# Side-chain swaps in a minibinder against a bacterial integrase

The starting design is an 84-residue minibinder, modelled against an integrase from Gammaproteobacteria, or possibly one domain of it. All structures and binding effects here are computed, not measured, and may be mistaken.

Target: MEQWVRERVDTYLRHGGKTSRRAMVKRLIAILLDIRQYEPGVRQPPQIGRAHIHRYWARQSQLADRTRQDHWYALCLLWALLERPGEPPKPPLV

Starting design: SLSQEEIIEKLRRVFERLKERFPELEYDLDNGYDIAFAMVLSSLNLDRVLSMIAGIIYIGKGLPDKNDEVYQIVKRIFEEVFNE

The predicted pose of the binder on its target:
Amino acid sequence: MEQWVRERVDTYLRHGGKTSRRAMVKRLIAILLDIRQYEPGVRQPPQIGRAHIHRYWARQSQLADRTRQDHWYALCLLWALLERPGEPPKPPLV
Amino acid sequence: SLSQEEIIEKLRRVFERLKERFPELEYDLDNGYDIAFAMVLSSLNLDRVLSMIAGIIYIGKGLPDKNDEVYQIVKRIFEEVFNE
Repeated sequence: MEQWVRERVDTYLRHGGKTSRRAMVKRLIAILLDIRQYEPGVRQPPQIGRAHIHRYWARQSQLADRTRQDHWYALCLLWALLERPGEPPKPPLV
Repeated sequence: SLSQEEIIEKLRRVFERLKERFPELEYDLDNGYDIAFAMVLSSLNLDRVLSMIAGIIYIGKGLPDKNDEVYQIVKRIFEEVFNE
């Protein structure tokens, strides 16, 4: 998980070099480690599908709205790195 | 015809104008620029960037998906910057 992300974000982190970009990458890695932990079929980020994200949101139902928005932005980075159309599943309303 | 760096700079200016239009969404739009930057580095498709920006604004304002007014505002700002 970590290596897959770091191999693909090197240029992203160098251009602009903002602390916010490093924070987003750290959040994405934490999300990917959670999904790998709870999803036995997920070993690498390309294997993550929409159902895995829906179950991730169910595990994170206690997070504040702002924190869930930040996690969704990190998942948008994942979609960009995977070159997927559209956007990741949004966090459900509580 | 535009280089990757020229597109990134134009996107930076788009996000500056979006923050003027939606000042309450500054934090969300800063995250949006970082995502747009990653999209340009991965596979350039400005229509997908435009749609992603609109989606960020929908979430930030608590609007349902498919808000035509927001989409047209984002599109107009894109066109103004890219036609400068």

The binder lays its second helix across the target's Tyr12, Met24 and Tyr73. Its Asp28 and Asp34 form salt bridges with the target's Arg66 and Arg21, while its Ile59, in a loop, rests near the target's Trp72. Each mutant is built from, and compared with, the best design so far.

## Y27Q

The binder's Tyr27, in helix 2, packs against the target's Arg66 and Asp70 and hydrogen-bonds to the latter. Would you expect Y27Q to help it engage the target?

Result: No, it should hinder engagement. The mutant has no reliable modelled pose. Glutamine can hydrogen-bond but may lack the ring's reach and broad packing surface. Tyr27 stays.

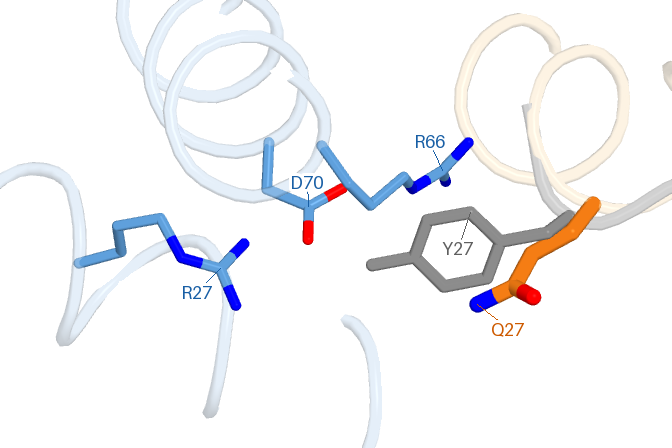
Y27Q near the target's Arg27, Arg66 and Asp70, with the old side chain gray, the new one orange and target residues blue. These views use one predicted model apiece and draw its polar contacts as dashes; a bond that most other predictions lack is treated as absent in the text.

## I35P

The binder's Ile35, also in helix 2, sits against the target's Met24, Tyr73 and Cys76. Does the I35P mutant hold on as well as before?

Result: No, it is predicted to hold on far less well, and its placement is uncertain. Proline probably distorts the helix while giving up hydrophobic packing. The swap is dropped.

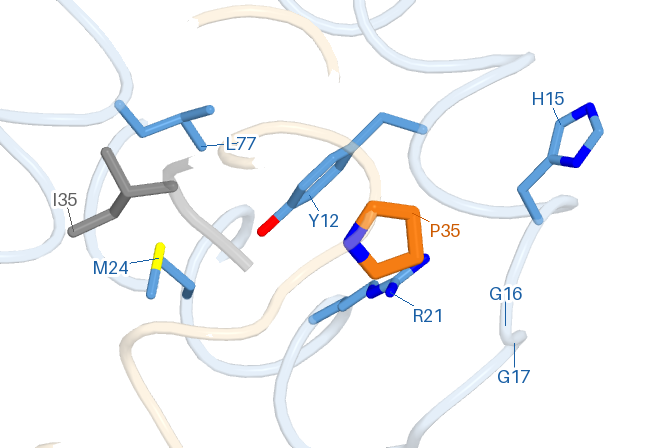
I35P laid onto the earlier pose, near the target's Tyr12, Arg21, Met24 and Leu77.

## S43H

The binder's Ser43, in the loop after helix 2, touches the target's Glu83. Is S43H neutral for binding?

Result: No, it is predicted to be beneficial. His43 makes no lasting target contact, but the binder's Leu44 now meets the target's Ala80 and Glu83, and its Asp65 no longer lies near the like-charged target Glu87. The benefit may therefore be indirect. S43H is carried forward.

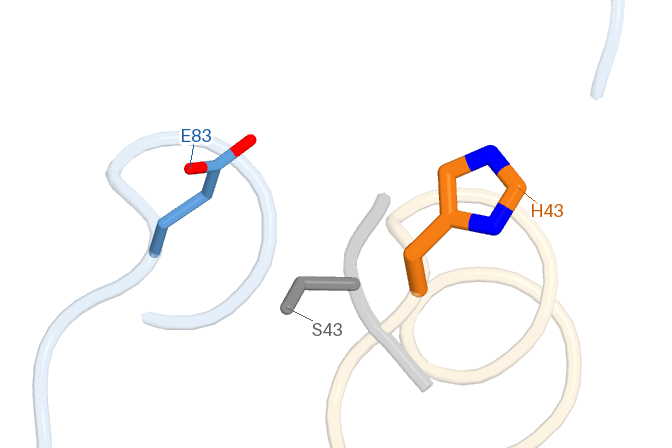
S43H beside the target's Glu83.

## L44M

Would you expect L44M, at the binder's loop residue that now rests on the target's Ala80 and Glu83, to help engagement?

Result: No, predicted engagement seems unaffected. Methionine keeps the same partners, plausibly because it is similarly hydrophobic and flexible enough to fit. A backbone hydrogen bond from the binder's Ile59 to the target's Gln69 disappears without evident cost. Leu44 stays.

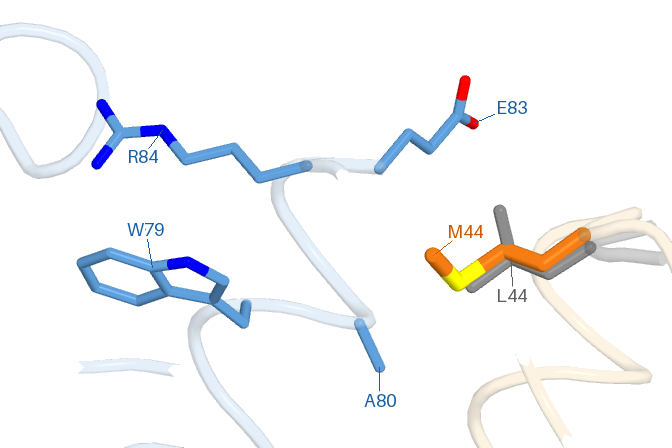
L44M near the target's Trp79, Ala80, Glu83 and Arg84.

## S42Y

In the best design so far, Ser42 of helix 2 only grazes the target's Ala80 and Glu83. Does the S42Y mutant hold on as well?

Result: No, its predicted hold is weaker. Tyrosine hydrogen-bonds to the backbone of the target's Arg8 and packs on its Leu81. These new contacts do not explain the loss, though the ring may be too bulky here. Ser42 stays.

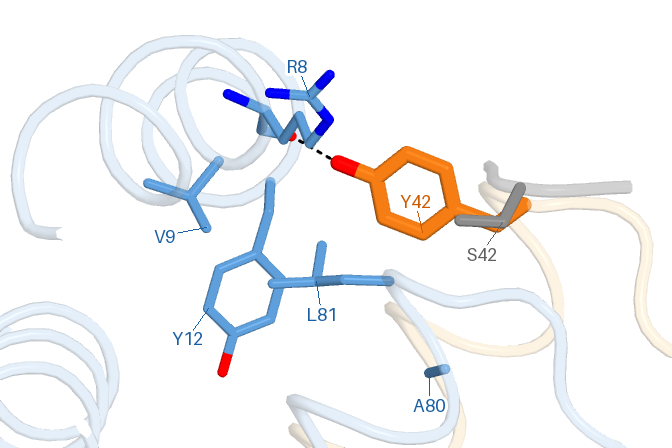
S42Y near the target's Arg8, Tyr12, Ala80 and Leu81.

## I35D and S42H

The binder's Ile35 covers the target's Met24, Tyr73 and Cys76, while its Ser42 brushes the target's Ala80 and Glu83. Are I35D and S42H together neutral?

Result: No, the pair is computed to be highly detrimental, leaving no dependable pose. Burying a charge in a hydrophobic patch is a likely cause, but histidine's share cannot be separated. Neither swap is kept.

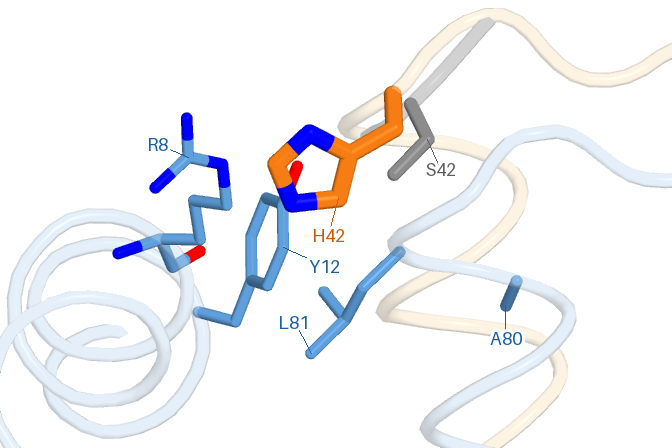
S42H, with the mutant laid onto the earlier pose, near the target's Arg8, Tyr12, Ala80 and Leu81.

## N31K and I59F

The binder's Asn31, in helix 2, touches the target's Met24 and Tyr73. Its Ile59 contacts the target's Gln69, Trp72, Tyr73 and Lys90, with a backbone hydrogen bond to Gln69. Would you expect N31K with I59F to help?

Result: Yes, the pair should help. Lys31 keeps the packing and adds a hydrogen bond to the target's Ser20. Phe59 retains the target's Gln69 and Trp72 but trades the other contacts for Pro91 and Leu93. Lysine's reach and phenylalanine's broad face could each contribute. Both are carried forward.

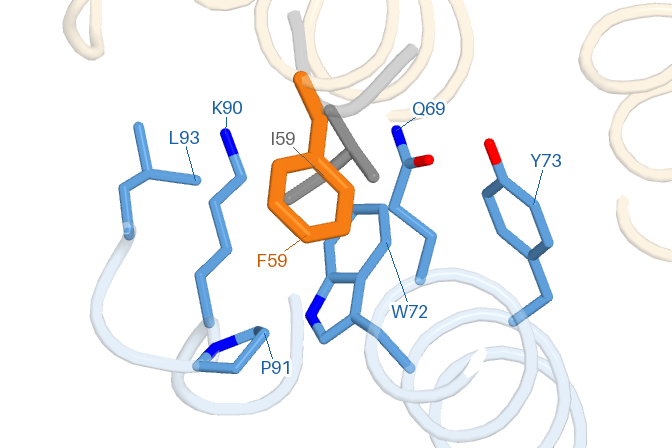
I59F near the target's Gln69, Trp72, Pro91 and Leu93.

## I35V

I35V shortens the binder side chain that meets the target's Met24, Tyr73 and Cys76. Does this mutant hold on as well?

Result: Yes, about as well in the prediction. Valine loses the target's Tyr73 but keeps Met24 and Cys76, suggesting that a slightly smaller hydrophobic group suffices. Ile35 stays.

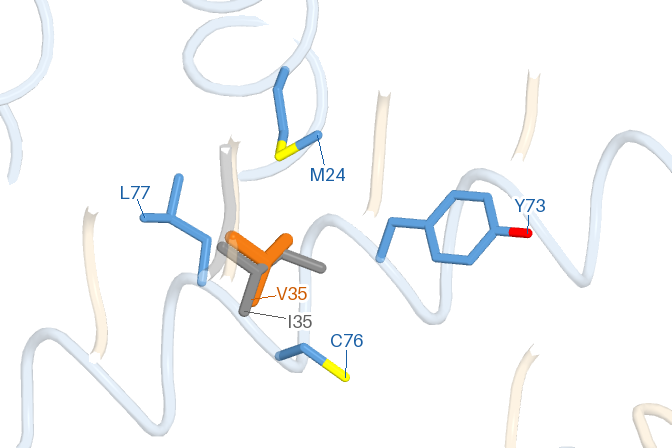
I35V among the target's Met24, Tyr73, Cys76 and Leu77.

## L41F

The binder's Leu41, in helix 2, lies against the target's Thr11 and Tyr12. Is L41F neutral?

Result: No, it is predicted to be detrimental. Phenylalanine keeps the target's Thr11 but exchanges Tyr12 for His15, and the binder's Lys31 loses its bond to the target's Ser20. The rigid ring may nudge the helix out of position. Leu41 stays.

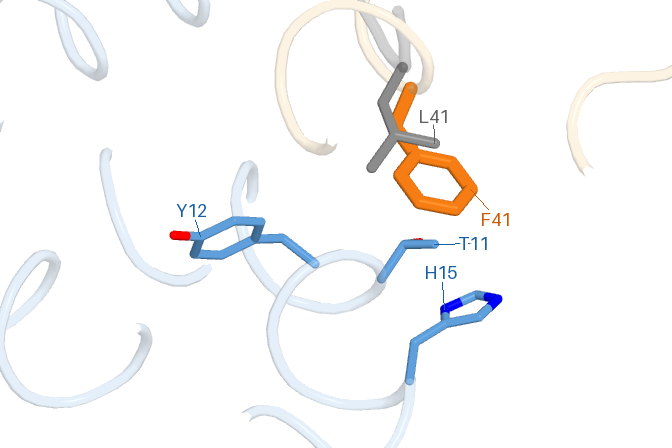
L41F beside the target's Thr11, Tyr12 and His15.

## K31S

The binder's Lys31 hydrogen-bonds to the target's Ser20 and packs along its Met24 and Tyr73. Would you expect K31S to help?

Result: No, it should hinder engagement. Only the contact with the target's Tyr73 survives, so serine appears too short to span this site. Lys31 stays.

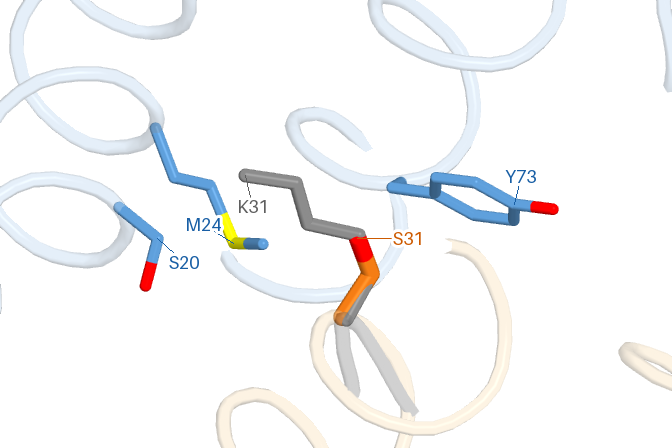
K31S near the target's Ser20, Met24 and Tyr73.

## I35T and G60N

The binder's Ile35 nestles against the target's Met24, Tyr73 and Cys76, and its loop residue Gly60 skims the target's Gln69. Does a mutant with I35T and G60N hold on as well?

Result: No, its computed hold is much weaker, and the pose is unreliable. Threonine resembles the tolerated valine in shape, so its polarity may be the trouble. Losing glycine's flexibility could also strain the loop. Both swaps are dropped.

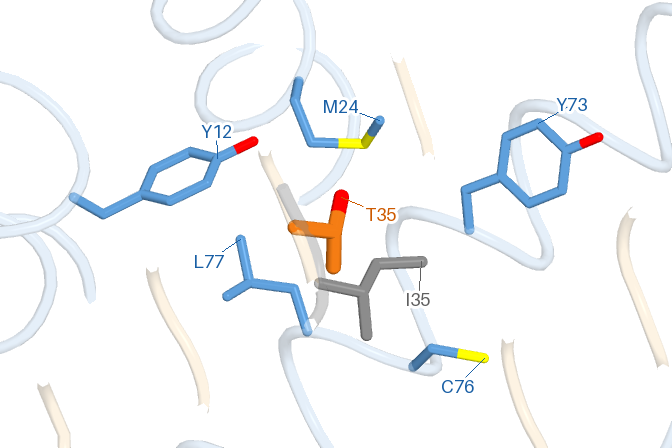
I35T near the target's Met24, Tyr73, Cys76 and Leu77.

## K31Y and F37Y

The binder's Lys31 reaches the target's Ser20, Met24 and Tyr73. Further along helix 2, its Phe37 packs on the target's Tyr12, His15 and Arg21. Are K31Y and F37Y together neutral?

Result: No, they are predicted to be strongly detrimental. Tyr31 touches the same residues but hydrogen-bonds to the target's Arg27 instead of Ser20. Tyr37 retains only the target's Arg21, and the binder's Leu41 leaves the target's Thr11. Lost packing around position 37 may matter, although neither swap is tested alone. Neither is kept.

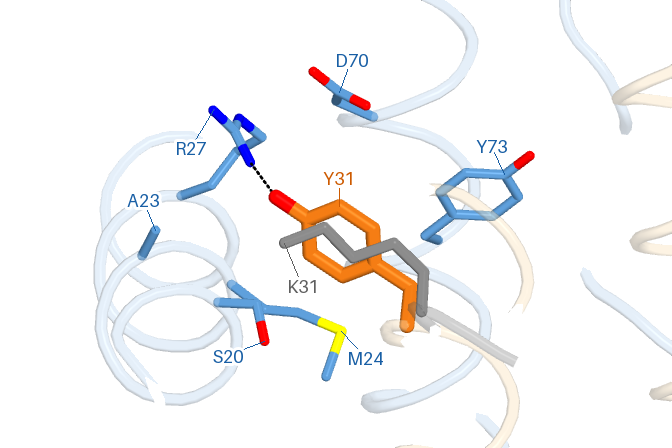
K31Y near the target's Ser20, Met24, Arg27 and Tyr73.

## R48D

The binder's Arg48, in helix 3, leans on the target's Pro85. Would you expect R48D to help?

Result: Yes, it should improve engagement. Aspartate keeps that contact and adds a hydrogen bond to the backbone of the target's Gly86. A short side chain that accepts hydrogen bonds seems well suited to this target loop. R48D is carried forward.

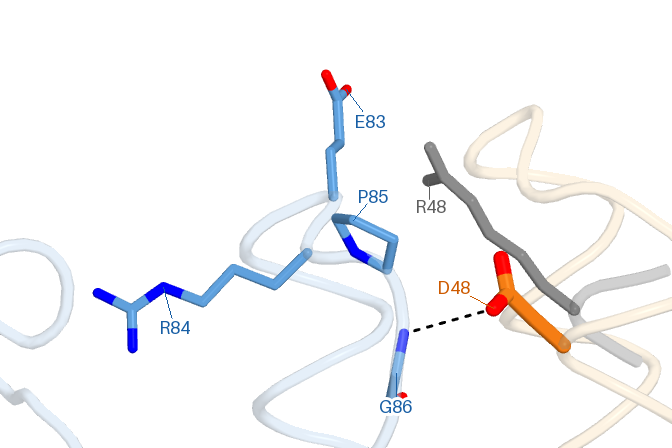
R48D beside the target's Glu83, Arg84, Pro85 and Gly86.

## D65S

The binder's loop residue Asp65 pairs with the target's Lys90 in the starting design, but has no persistent target contact in the best design so far. Does the D65S mutant hold on as well?

Result: No, it is expected to hold on less well. Serine makes no stable contact either, and the target's Lys90 loses both its hydrogen bond to the binder's Gly55 backbone and its packing with the binder's Phe59. The negative charge may help position that lysine. Asp65 stays.

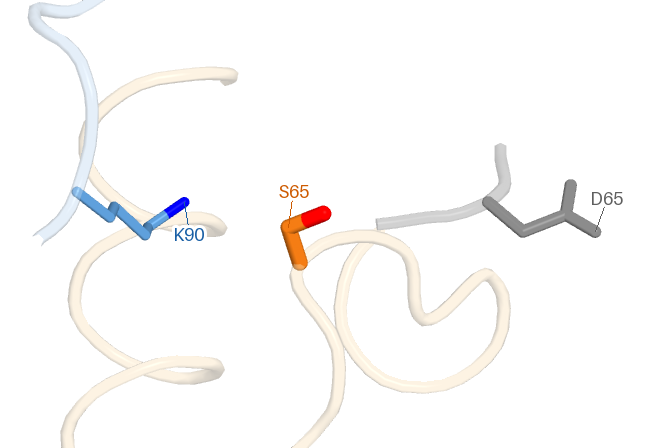
D65S near the target's Lys90, with the old binder laid onto the new pose.

## L44I

L44I moves the branch point of the binder side chain resting on the target's Ala80 and Glu83. Is it neutral?

Result: No, it is computed to be detrimental, although those contacts remain. The binder's Ile56 gains the target's Trp72. The target's Lys90 loses its bond to the binder's Gly55 and pairs with its Asp65, which also nears the like-charged target Glu87. These mixed changes give no clear explanation. Since methionine is tolerated, branching next to the backbone may suit this loop poorly. Leu44 stays.

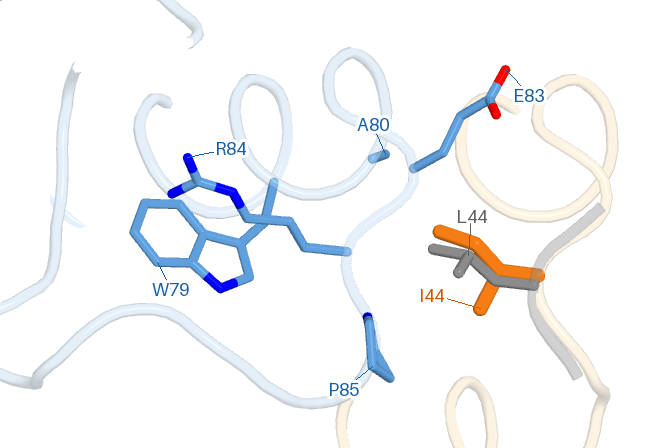
L44I near the target's Trp79, Ala80, Glu83 and Pro85.

## I35V and S42Q

The binder's Ile35 contacts the target's Met24, Tyr73 and Cys76, and its Ser42 now hydrogen-bonds to the backbone of the target's Ala80. Would you expect I35V with S42Q to help?

Result: No, the pair should hinder engagement. Valine again loses the target's Tyr73. Glutamine packs on the target's Ala80 and Leu81 without the hydrogen bond, and the binder's Asp65 gains a salt bridge to the target's Lys90. I35V alone is about neutral in an earlier design, so glutamine is the likelier cause. Neither is kept.

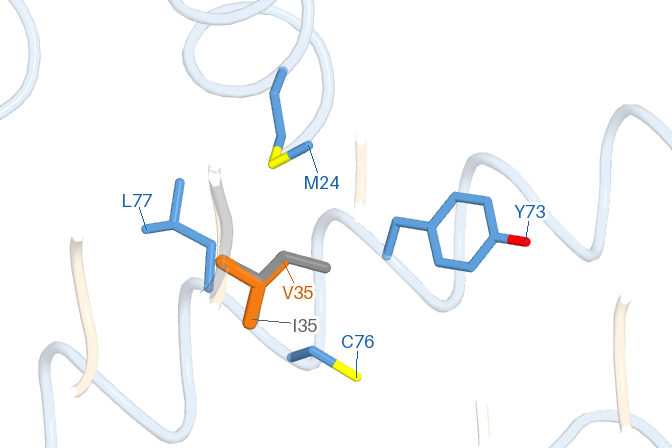
I35V against the target's Met24, Tyr73, Cys76 and Leu77.

## The overall best design

The best design carries N31K, S43H, R48D and I59F. It has a confidently modelled interface and is predicted to bind far better than the start.

Final design: SLSQEEIIEKLRRVFERLKERFPELEYDLDKGYDIAFAMVLSHLNLDDVLSMIAGIIYFGKGLPDKNDEVYQIVKRIFEEVFNE

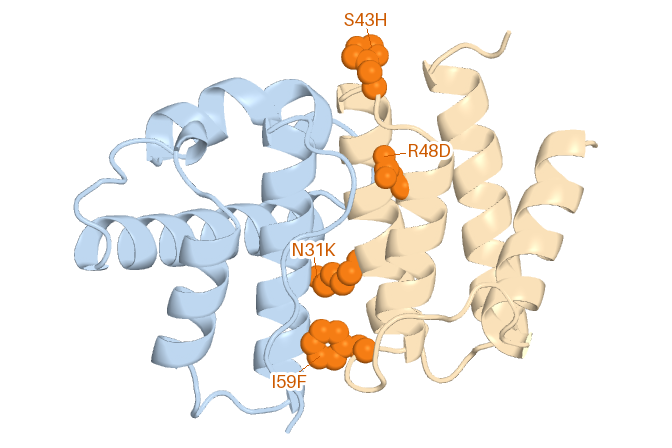
The final complex, with the target pale blue, the binder pale orange and side chains that differ from the start as orange spheres.

## What this target wants from a binder

The predictions favor a helix with a hydrophobic center: isoleucine or valine at binder position 35 against the target's Met24 and Cys76, and Phe37 and Leu41 around the target's Tyr12. Alongside, they favor the binder's Tyr27 at the target's Asp70 and its long Lys31 reaching the target's Ser20. The binder's Asp28 and Asp34 keep their salt bridges to target arginines, though neither is varied.

Toward the target's C-terminal end, the favored binder has a small serine at 42, histidine at 43, leucine or methionine at 44, and aspartates at 48 and 65. Its Phe59 lies against the target's Trp72 and Pro91, with a benefit seen only together with Lys31.

The predictions argue against proline at binder position 35, and probably against polar or charged groups there. They also disfavor glutamine at 27, serine at 31 or 65, paired tyrosines at 31 and 37, phenylalanine at 41, larger residues at 42 and isoleucine at 44.